User: The target is excinuclease ABC subunit A from Gammaproteobacteria, possibly only one domain of it, and the binder is a 76-residue minibinder. What are the two sequences?

Model: Both chains are numbered sequentially from their first residue.
Target: MKAISLACAAATLMCCAISAQARDDIQDYSIAEALATENAKNILGDNIKFYFGAQKHGPVSKRFGEFGSNKKTNGVGKSDRQACEWVFLSALKSLRDRAEKEGGNAVVNIRSNYRGSTTTSTDTFKCGSGALMSGVALLGDVVELK
Starting binder: SEEIKQRLVELMKKLMKVEDPDFDPEDFEGGDEDIYNSTFNALANSPEHVEKLIEKAKNGDPEDLEFLEEFLKSLQ

Predicted starting complex, target first:
């Protein structure tokens, strides 16, 4: 009966080898650290407020809809953190621009939708880094807060 | 060598599309000058990046790999 166990182990190794070719390393990075940069202040301004996941915000007076932002940036010759922080700010800028266009003053319930996988965090964002690019995908609800 | 700079940037954009076929080029943040300068510096100073770029180029057009190899030779 021990030969069956070896055959199962071999099949398992082949399945793992097939799936091990992913090139995109998805990591969590600090929202607070990314937003504290001088780059963040210059890119985002202060006229639209951002609230991630279940972060507390004031009462909502109007909802304009759910909007997404998918961004990629050059990762060549940069650390994954540098590229990821910059592209996260770019994705937030896109949500800020949409909020302004809709007439809102905030984006709430901001969450990751990287590669179609929706995840929520109050303190981290997900960024996928390949050999050449880093990317962030966000969803958020554009609202007017009282 | 503006032609060589443009050719390298075009190669890099092609390889980026291979890395993520679904990304929309309008979602790309950054300009051609950044791509060129960072790639040049990485190829000149990082054997790891050289290895990664050669590996990616091997799976593409033979002319692209030939260009990349000649470019690397010119950096020595």
């Amino acid at each position: 009966m021990k030969a069956i166990s070896l055959a199962c182990a071999a099949a398992t190794l082949m399945c793992c080898a097939i799936s091990a070719q992913a090139r995109d390393d998805i990591q969590d990075y600090s929202i607070a650290e990314a937003l504290a940069t001088e780059n963040a202040k210059n890119i985002l301004g202060d006229n639209i407020k951002f609230y991630f996941g279940a972060q507390k915000h004031g009462p909502v007076s109007k909802r304009f809809g759910e909007f997404g932002s998918n961004k990629k940036t050059n990762g060549v010759g940069k650390s994954d953190r540098q590229a990821c922080e910059w592209v996260f700010l770019s994705a937030l800028k896109s949500l800020r621009d949409r909020a302004e266009k809709e007439g809102g003053n905030a984006v709430v319930n901001i969450r990751s939708n990287y590669r179609g996988s929706t995840t929520t965090s109050t303190d981290t964002f997900k960024c996928g880094s390949g050999a050449l690019m880093s990317g962030v995908a966000l969803l958020g609800d554009v609202v007017e807060l009282k | 060598s503006e032609e060589i700079k443009q050719r390298l940037v075009e190669l890099m954009k092609k390889l980026m599309k291979v890395e993520d076929p679904d990304f929309d080029p309008e979602d790309f943040e950054g300009g051609d000058e950044d791509i060129y300068n960072s790639t040049f510096n990485a190829l000149a100073n990082s054997p790891e990046h050289v290895e990664k770029l050669i590996e990616k180029a091997k799976n593409g057009d033979p002319e692209d790999l030939e260009f990349l190899e000649e470019f690397l030779k010119s950096l020595q």
Every structure, contact and ranking discussed here is a model's prediction, not a laboratory result.

User: How does the starting design sit on the target?

Model: It lays helix 1, the loop after it and helix 2 along a target strand running from N70 to N74, with helix 3 reaching the loop at G130 to L132. Binder M16 touches target N74, L132 and M133, and K56 rests against A131 and L132. The side chain of E19 hydrogen-bonds to the target backbone at A131, L132 and M133. In the binder's loop, D20 forms a salt bridge with K72, F23 covers K72 and M133, and F28 covers K72, T73, N74 and M133. The backbones of D27 and E29 pair with the target strand, while E29's side chain hydrogen-bonds to S90 beside W86. From helix 2, D34 reaches N74 and K78, and S38 reaches N74 and the backbone of V76.

User: Take M16F/H49F/K56R first. Two edits bring in aromatic rings, and one swaps lysine for arginine. How does it compare with the starting design?

Model: It is inferior by the score, so the starting design stays the running best. F16 keeps target L132 and M133 but loses N74, F49 gains L132, and R56 keeps L132 but not A131. The binder also shifts, and E29 loses its backbone hydrogen bonds to K72 and T73. Losing those loop bonds may outweigh the added ring contact, though the three edits can't be separated.

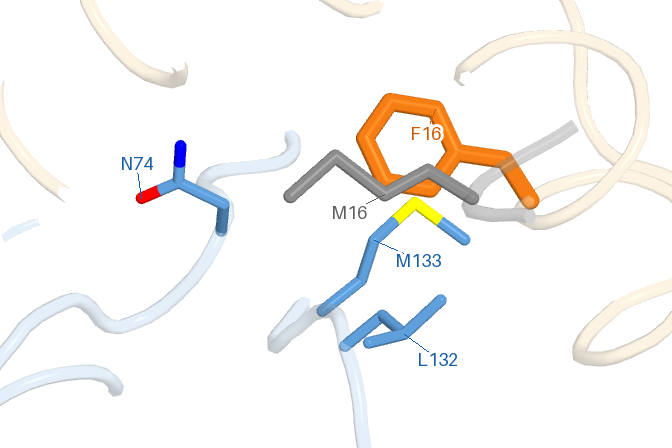
Close-up of M16F near target N74, L132 and M133, with the old side chain in gray, the new one in orange and the target's residues in blue. Here and below, any dashes link polar atoms that lie close in one sampled model; a bond that most other predictions lack is treated as absent in the text.

User: Next is E19D/E29H/E55K on the starting design. E19 and E29 are both at the interface; is E55?

Model: No, E55 has no lasting target contact, and neither does K55. By the score, this design is far inferior to the running best. D19 keeps only L132, losing its hydrogen bonds to the target backbone and its contact with G130 and A131. H29 keeps the backbone pairing with K72 and T73 but loses the hydrogen bond to S90. Aspartate has glutamate's charge on a shorter side chain, so reach is a likely problem at position 19.

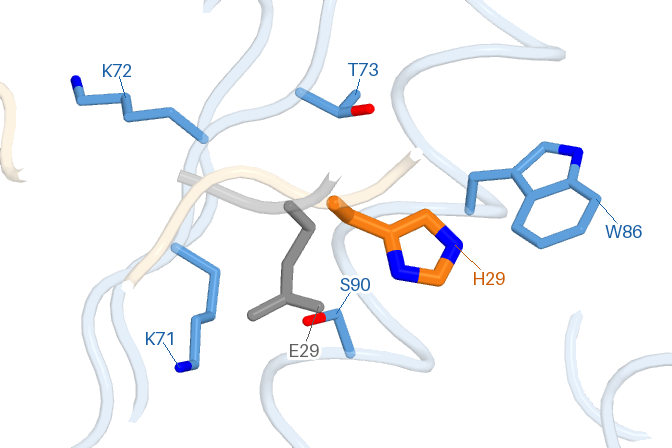
Close-up of E29H near target K71, K72, T73, W86 and S90.

User: What about L15F/M16S/E29L? L15 only grazes target L132, while M16 and E29 have fuller contacts.

Model: The score puts it far below the running best, making it much the inferior design. The model finds no dependable placement for it, so there are no new contacts to compare. A plausible reason is that serine offers little greasy surface where M16 met L132 and M133, but the prediction doesn't show which edit matters most.

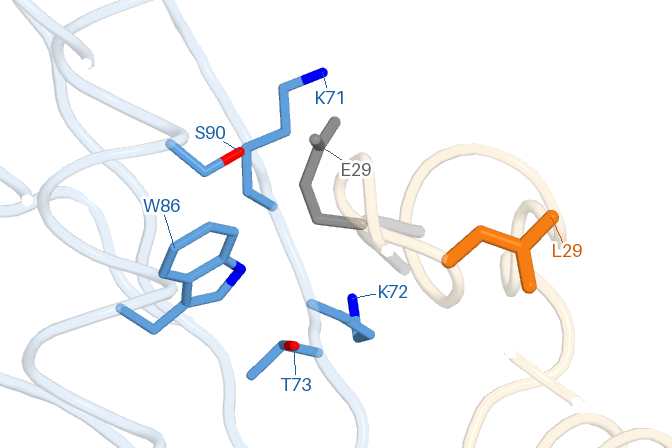
Close-up of E29L near target K71, K72, T73, W86 and S90.

User: Then M16L/E29A/K56R, which trims E29 to a methyl group and leaves position 16 hydrophobic?

Model: This design is also inferior by the score, by a plain margin rather than a large one. A29 still pairs with K72 through its backbone and touches W86, but it loses T73 and S90. L16 gives up N74, and R56 gives up A131. New contacts appear, including hydrogen bonds from D34 to T73 and from T39 to N74, yet they don't make up the difference. Alanine can't replace the hydrogen bond that E29's side chain made to S90, which may be part of the cost.

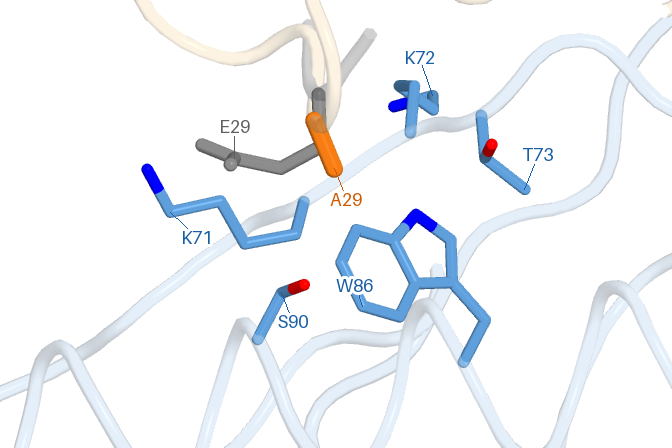
Close-up of E29A near target K71, K72, T73, W86 and S90.

User: How does L15S/F28L/I35L do? F28 covers the target strand, and I35 sits close to N74.

Model: It is far inferior by the score. The binder moves: L28 now meets a different patch, I43, W86, S90 and K93, while L35 takes over K72, T73, N74 and M133. S15 still only grazes L132, and E29 loses its backbone hydrogen bond to T73. Leucine lacks the flat ring of phenylalanine, which may be why position 28 no longer holds its place on the strand.

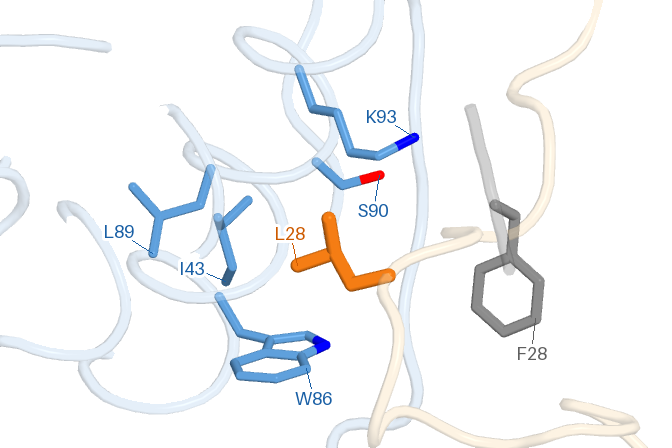
Close-up of F28L near target I43, W86, L89, S90 and K93, with the old binder laid onto the new pose.

User: And E19M/E29Q, which keeps the side chains long but removes both charges?

Model: By a wide margin, the running best remains superior by the score. No trustworthy pose comes out for this design, so its contacts can't be read. Two acids are gone from a binder that faces several target lysines and arginines, and that loss of charge is a reasonable suspect. The two edits remain tangled together.

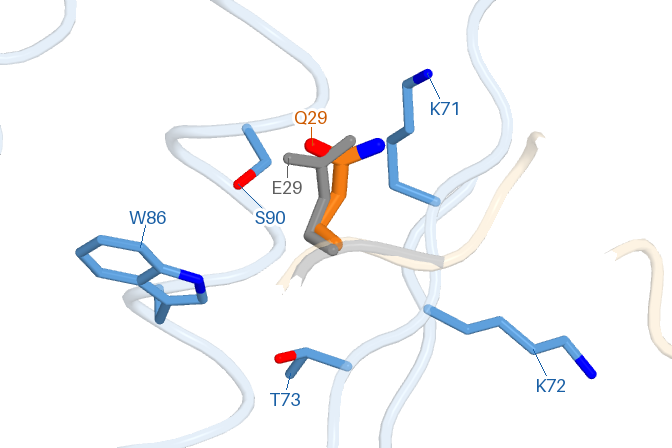
Close-up of E29Q near target K71, K72, T73, W86 and S90.

User: F40Y/K56I puts a hydrophobic side chain at position 56. F40 has no target contact. What is the outcome?

Model: This design is far superior by the score and becomes the running best. I56 rests on L132, though it no longer touches A131, and Y40 still makes no contact. D20 gains a salt bridge with target R115. There are losses too: E19 no longer bonds to the backbone of M133, F28 leaves K72, and E29 drops its hydrogen bond to S90. A greasy isoleucine plausibly suits L132 better than a charged lysine, but F40Y came along with it and may contribute.

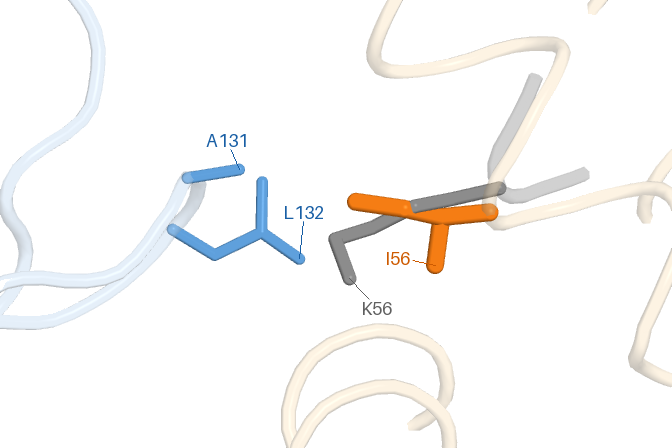
Close-up of K56I near target A131 and L132.

User: So F40Y/K56I is carried forward. What does M16F/S38A do on top of it?

Model: It is far inferior by the score. F16 holds the same three target residues as M16: N74, L132 and M133. A38 loses the hydrogen bonds to N74 and to the backbone of V76, keeping only light contact. Elsewhere, D20 loses R115 and E29 loses its salt bridge with K71, while E19 regains the M133 backbone and E29 regains S90. Alanine has no hydroxyl to form hydrogen bonds, a likely part of the drop.

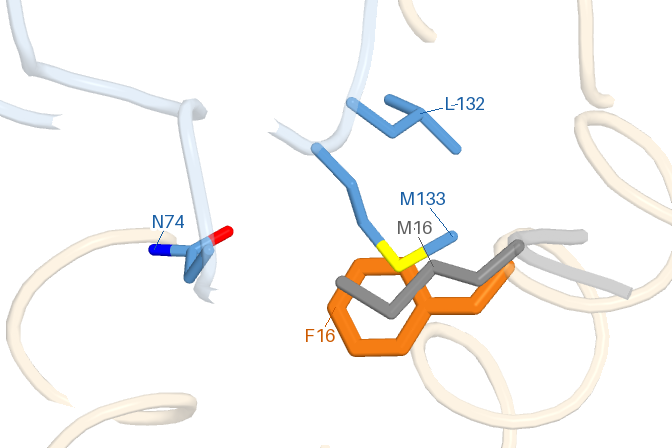
Close-up of M16F near target N74, L132 and M133.

User: Next, M16I/P21I/F23V. P21 has no target contact, but F23 lies against K72 and M133.

Model: The score makes it far inferior, and the model can't settle on a pose. Valine is smaller than phenylalanine and has no ring, so F23V probably covers K72 and M133 less well. M16I changes another contact residue at the same time, so the blame can't be assigned.

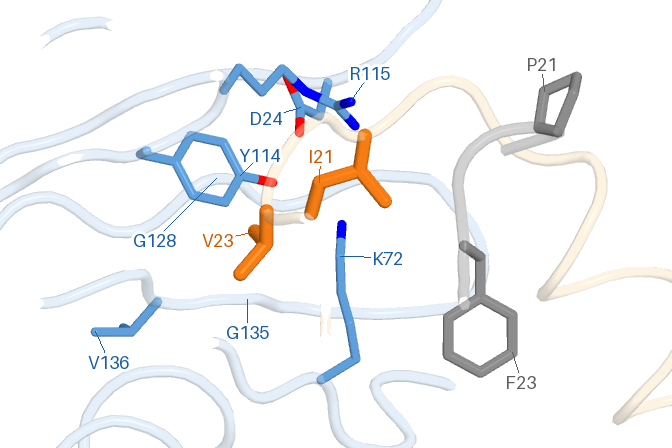
Close-up of F23V and P21I near target D24, K72, Y114, R115, G128, G135 and V136, with the variant laid onto the earlier design's pose.

User: S1G/A44K changes two positions away from the target. Does it matter?

Model: Hardly: the design is neither superior nor inferior by the score, and the running best stays in place. Neither position touches the target before or after the edits. That distance is the likely reason so little changes.

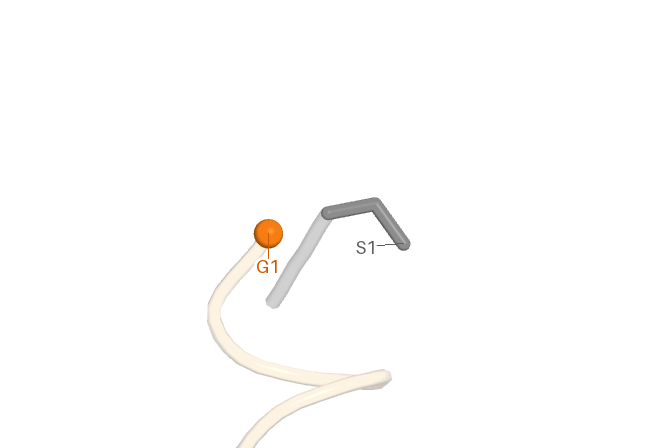
Close-up of S1G, with no target residue near enough to be drawn.

User: What about L15V/D27G/E29F? In the running best, D27 touches N70 and pairs with K72, and E29 now has a salt bridge with K71.

Model: This one is far inferior by the score, again without a pose the model trusts. The edits remove two acids from a loop that faces target lysines, and phenylalanine can't form E29's salt bridge with K71. That fits the result, although L15V adds its own uncertainty.

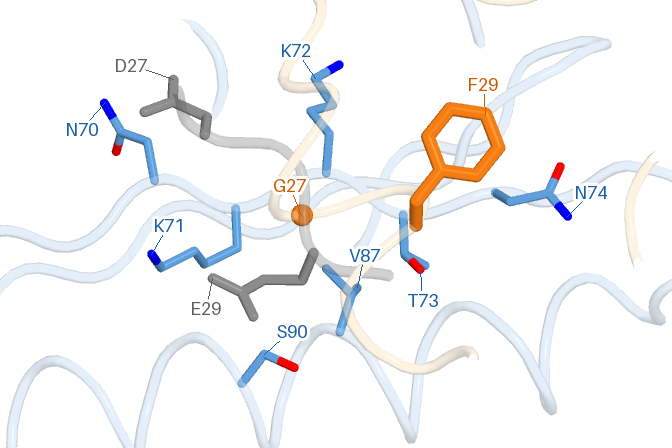
Close-up of E29F and D27G near target N70, K71, K72, T73, N74, V87 and S90, with the variant laid onto the earlier design's pose.

User: And E19I/F28H/I56Y, which changes three contact positions at once?

Model: By the score it falls far short, an inferior design with no reliable placement. I19 can't form the hydrogen bonds that E19 makes to the backbone of A131 and L132, which is one likely cost. Histidine at 28 and tyrosine at 56 may matter as well; the prediction doesn't separate them.

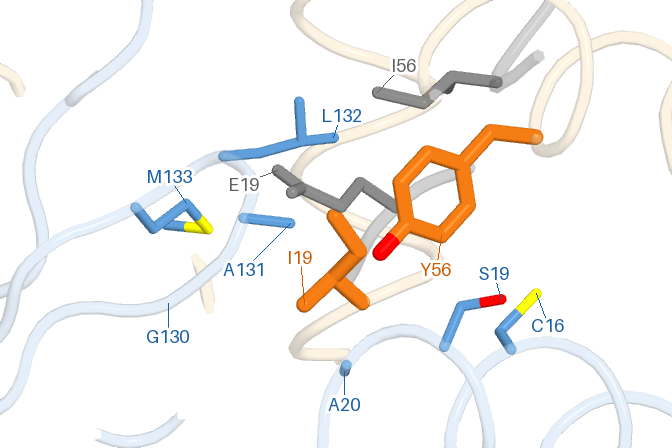
Close-up of E19I and I56Y near target C16, S19, A20, G130, A131, L132 and M133.

User: E19A/T39G/I56V is gentler at position 56. Where does it land?

Model: It too is far inferior by the score. V56 still rests on L132, and G39 grazes V76 just as T39 did. The clear change is at position 19, where alanine keeps L132 but loses G130, A131 and the backbone hydrogen bonds. H49 and L53 gain contact with V76, while D20 loses its salt bridge with R115. Alanine's lack of a carboxylate is the likeliest explanation, though not an isolated one.

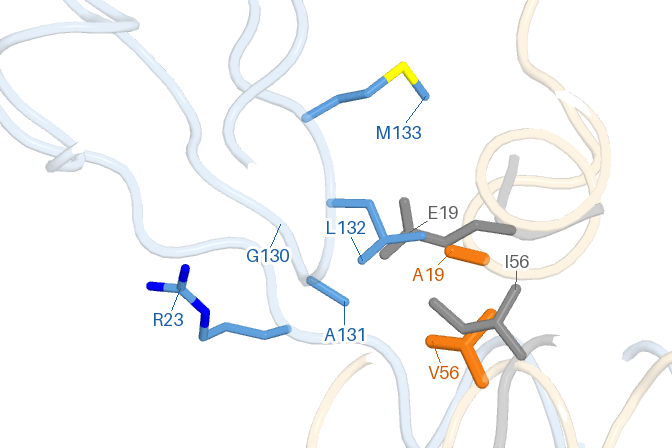
Close-up of E19A and I56V near target R23, G130, A131, L132 and M133.

User: How about L15N/D27E/F28Y? D27E keeps the charge, and F28Y keeps the ring.

Model: The design is far inferior by the score, yet the edited positions don't show why. E27 makes the same contacts as D27, and N15 still grazes L132. Y28 touches K72, T73 and N74 and hydrogen-bonds to the backbone of N74, though it leaves M133. The losses lie elsewhere: D20 to R115, D34 to N74, and S38 to the backbone of V76. Fewer polar links may explain the drop, but what breaks them is unclear.

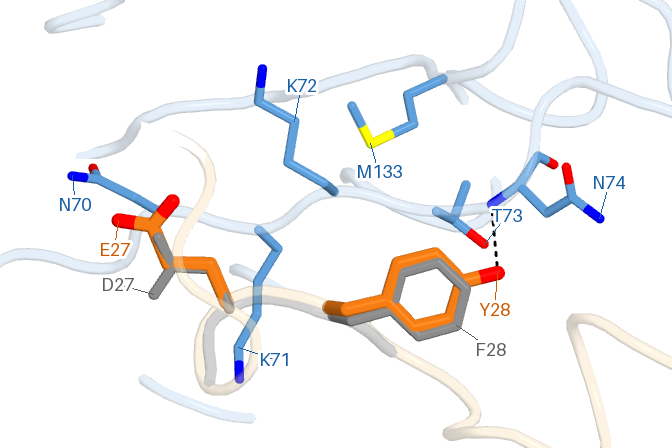
Close-up of F28Y and D27E near target N70, K71, K72, T73, N74 and M133.

User: F28Y/H49F/I56R uses the same tyrosine with different partners. What happens?

Model: It comes out level with the running best, neither superior nor inferior by the score, and isn't carried forward. Y28 makes the same contacts as in the previous design. F49 trades a hydrogen bond to the backbone of G77 for contact with V76 and L132, and R56 stays on L132. M12 also reaches L132, but M16 and I35 both lose N74. Gains and losses seem to offset each other.

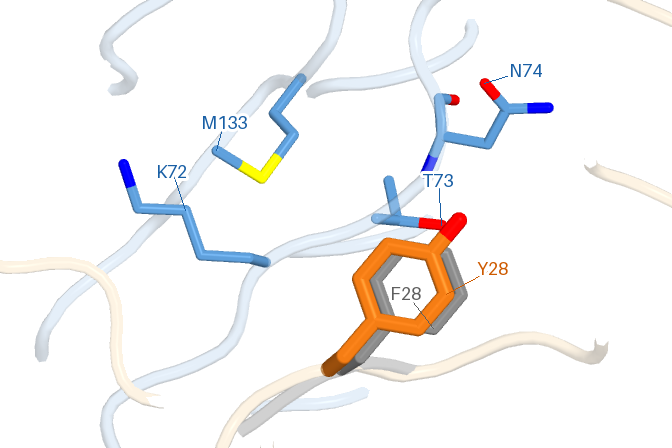
Close-up of F28Y near target K72, T73, N74 and M133.

User: Then I4A/D27G/F28D, with I4 away from the target?

Model: It is far inferior by the score. D28 hydrogen-bonds to T73 and to the backbone of N74 but leaves M133. G27 loses both N70 and the backbone pairing with K72, and E29 loses that pairing too. The salt bridge from D20 to R115 also goes. Glycine is flexible and has no side chain, so it may hold the loop less firmly against the strand.

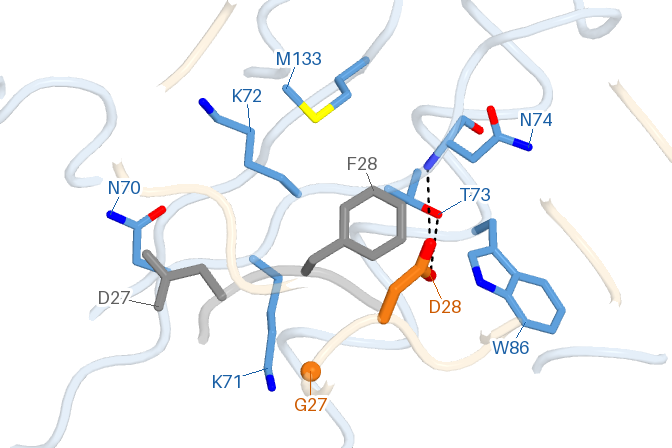
Close-up of F28D and D27G near target N70, K71, K72, T73, N74, W86 and M133.

User: Now I4L/G31S/H49F. Positions 4 and 31 don't touch the target, so is H49F the only contact edit?

Model: Yes, and the design is superior by the score, becoming the new running best. F49 gives up the hydrogen bond to the backbone of G77 and covers V76 and L132 instead. M12 now reaches L132 and S38 touches V76, while F28 leaves M133. A hydrophobic ring probably suits V76 and L132 better than histidine does, but the two silent edits could also play a part.

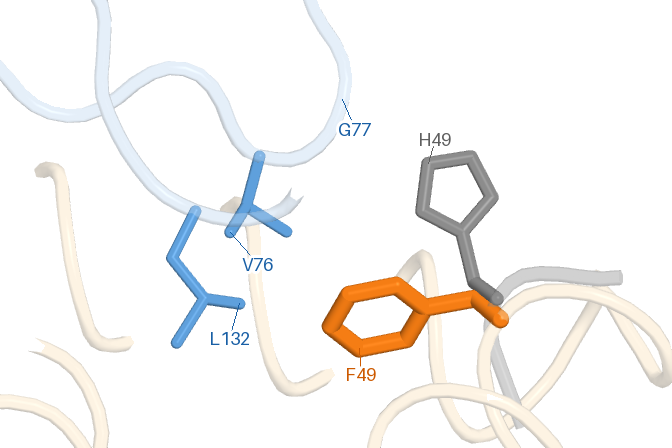
Close-up of H49F near target V76, G77 and L132.

User: With those edits kept, what does L15P/F49I/I56W do?

Model: It is far inferior by the score, and the model gives no dependable pose. Proline tends to disrupt helices, and position 15 lies in helix 1, so L15P is a strong suspect. F49I and I56W both alter contacts with L132, so neither can be cleared.

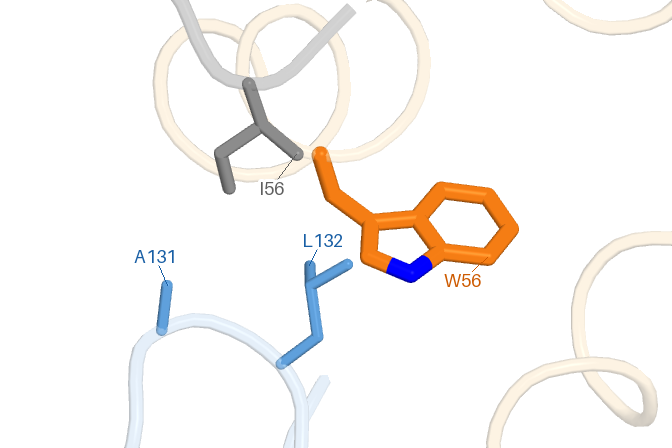
Close-up of I56W near target A131 and L132.

User: Which design is best overall?

Model: The one carrying F40Y/K56I and I4L/G31S/H49F, which is far superior to the starting design by the score.
Final binder: SEELKQRLVELMKKLMKVEDPDFDPEDFEGSDEDIYNSTYNALANSPEFVEKLIEIAKNGDPEDLEFLEEFLKSLQ

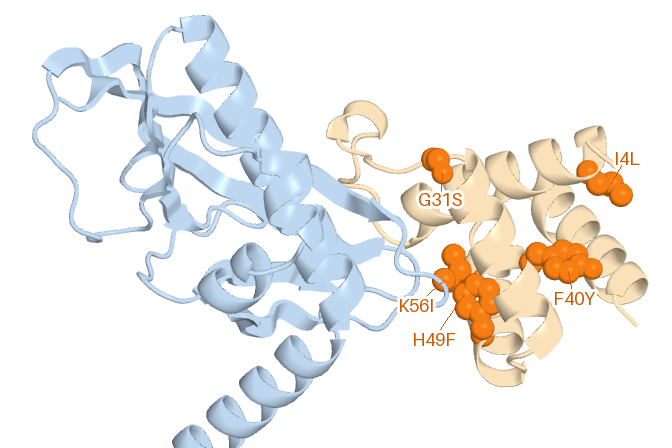
The whole final complex, with the target in pale blue, the binder in pale orange and the side chains that differ from the start as orange spheres.

User: What does this target want from a binder?

Model: The predictions favor a greasy helical face against target L132, M133 and V76, beside an acidic loop facing K71, K72, R23 and R115. At 56, isoleucine appears in both designs that advanced. Arginine there once drew level in mixed company, while valine, tyrosine and tryptophan appeared only in designs that fell far behind. At 49, phenylalanine looks useful, though its result depended on its partners.

Keep glutamate at 19 and 29: every design that replaced either was inferior, though never with that edit alone. E19 holds the target backbone near L132, and E29 joins backbone pairing to a charge near K71. Keep D27 as well, since glycine there coincided with large losses, and D27E fell far behind despite unchanged contacts at that position. D20 and D34 offer salt bridges worth preserving.

Keep M16, F23 and S38 too, because their replacements appeared only in inferior designs. Position 28 favors an aromatic ring: phenylalanine is the safe choice and tyrosine is tolerable in some company, while leucine, histidine and aspartate all came with large drops. Leave L15 alone, especially avoiding proline, even though it hardly meets the target. Positions such as 1 and 44, far from the interface, look free to vary but offer little gain.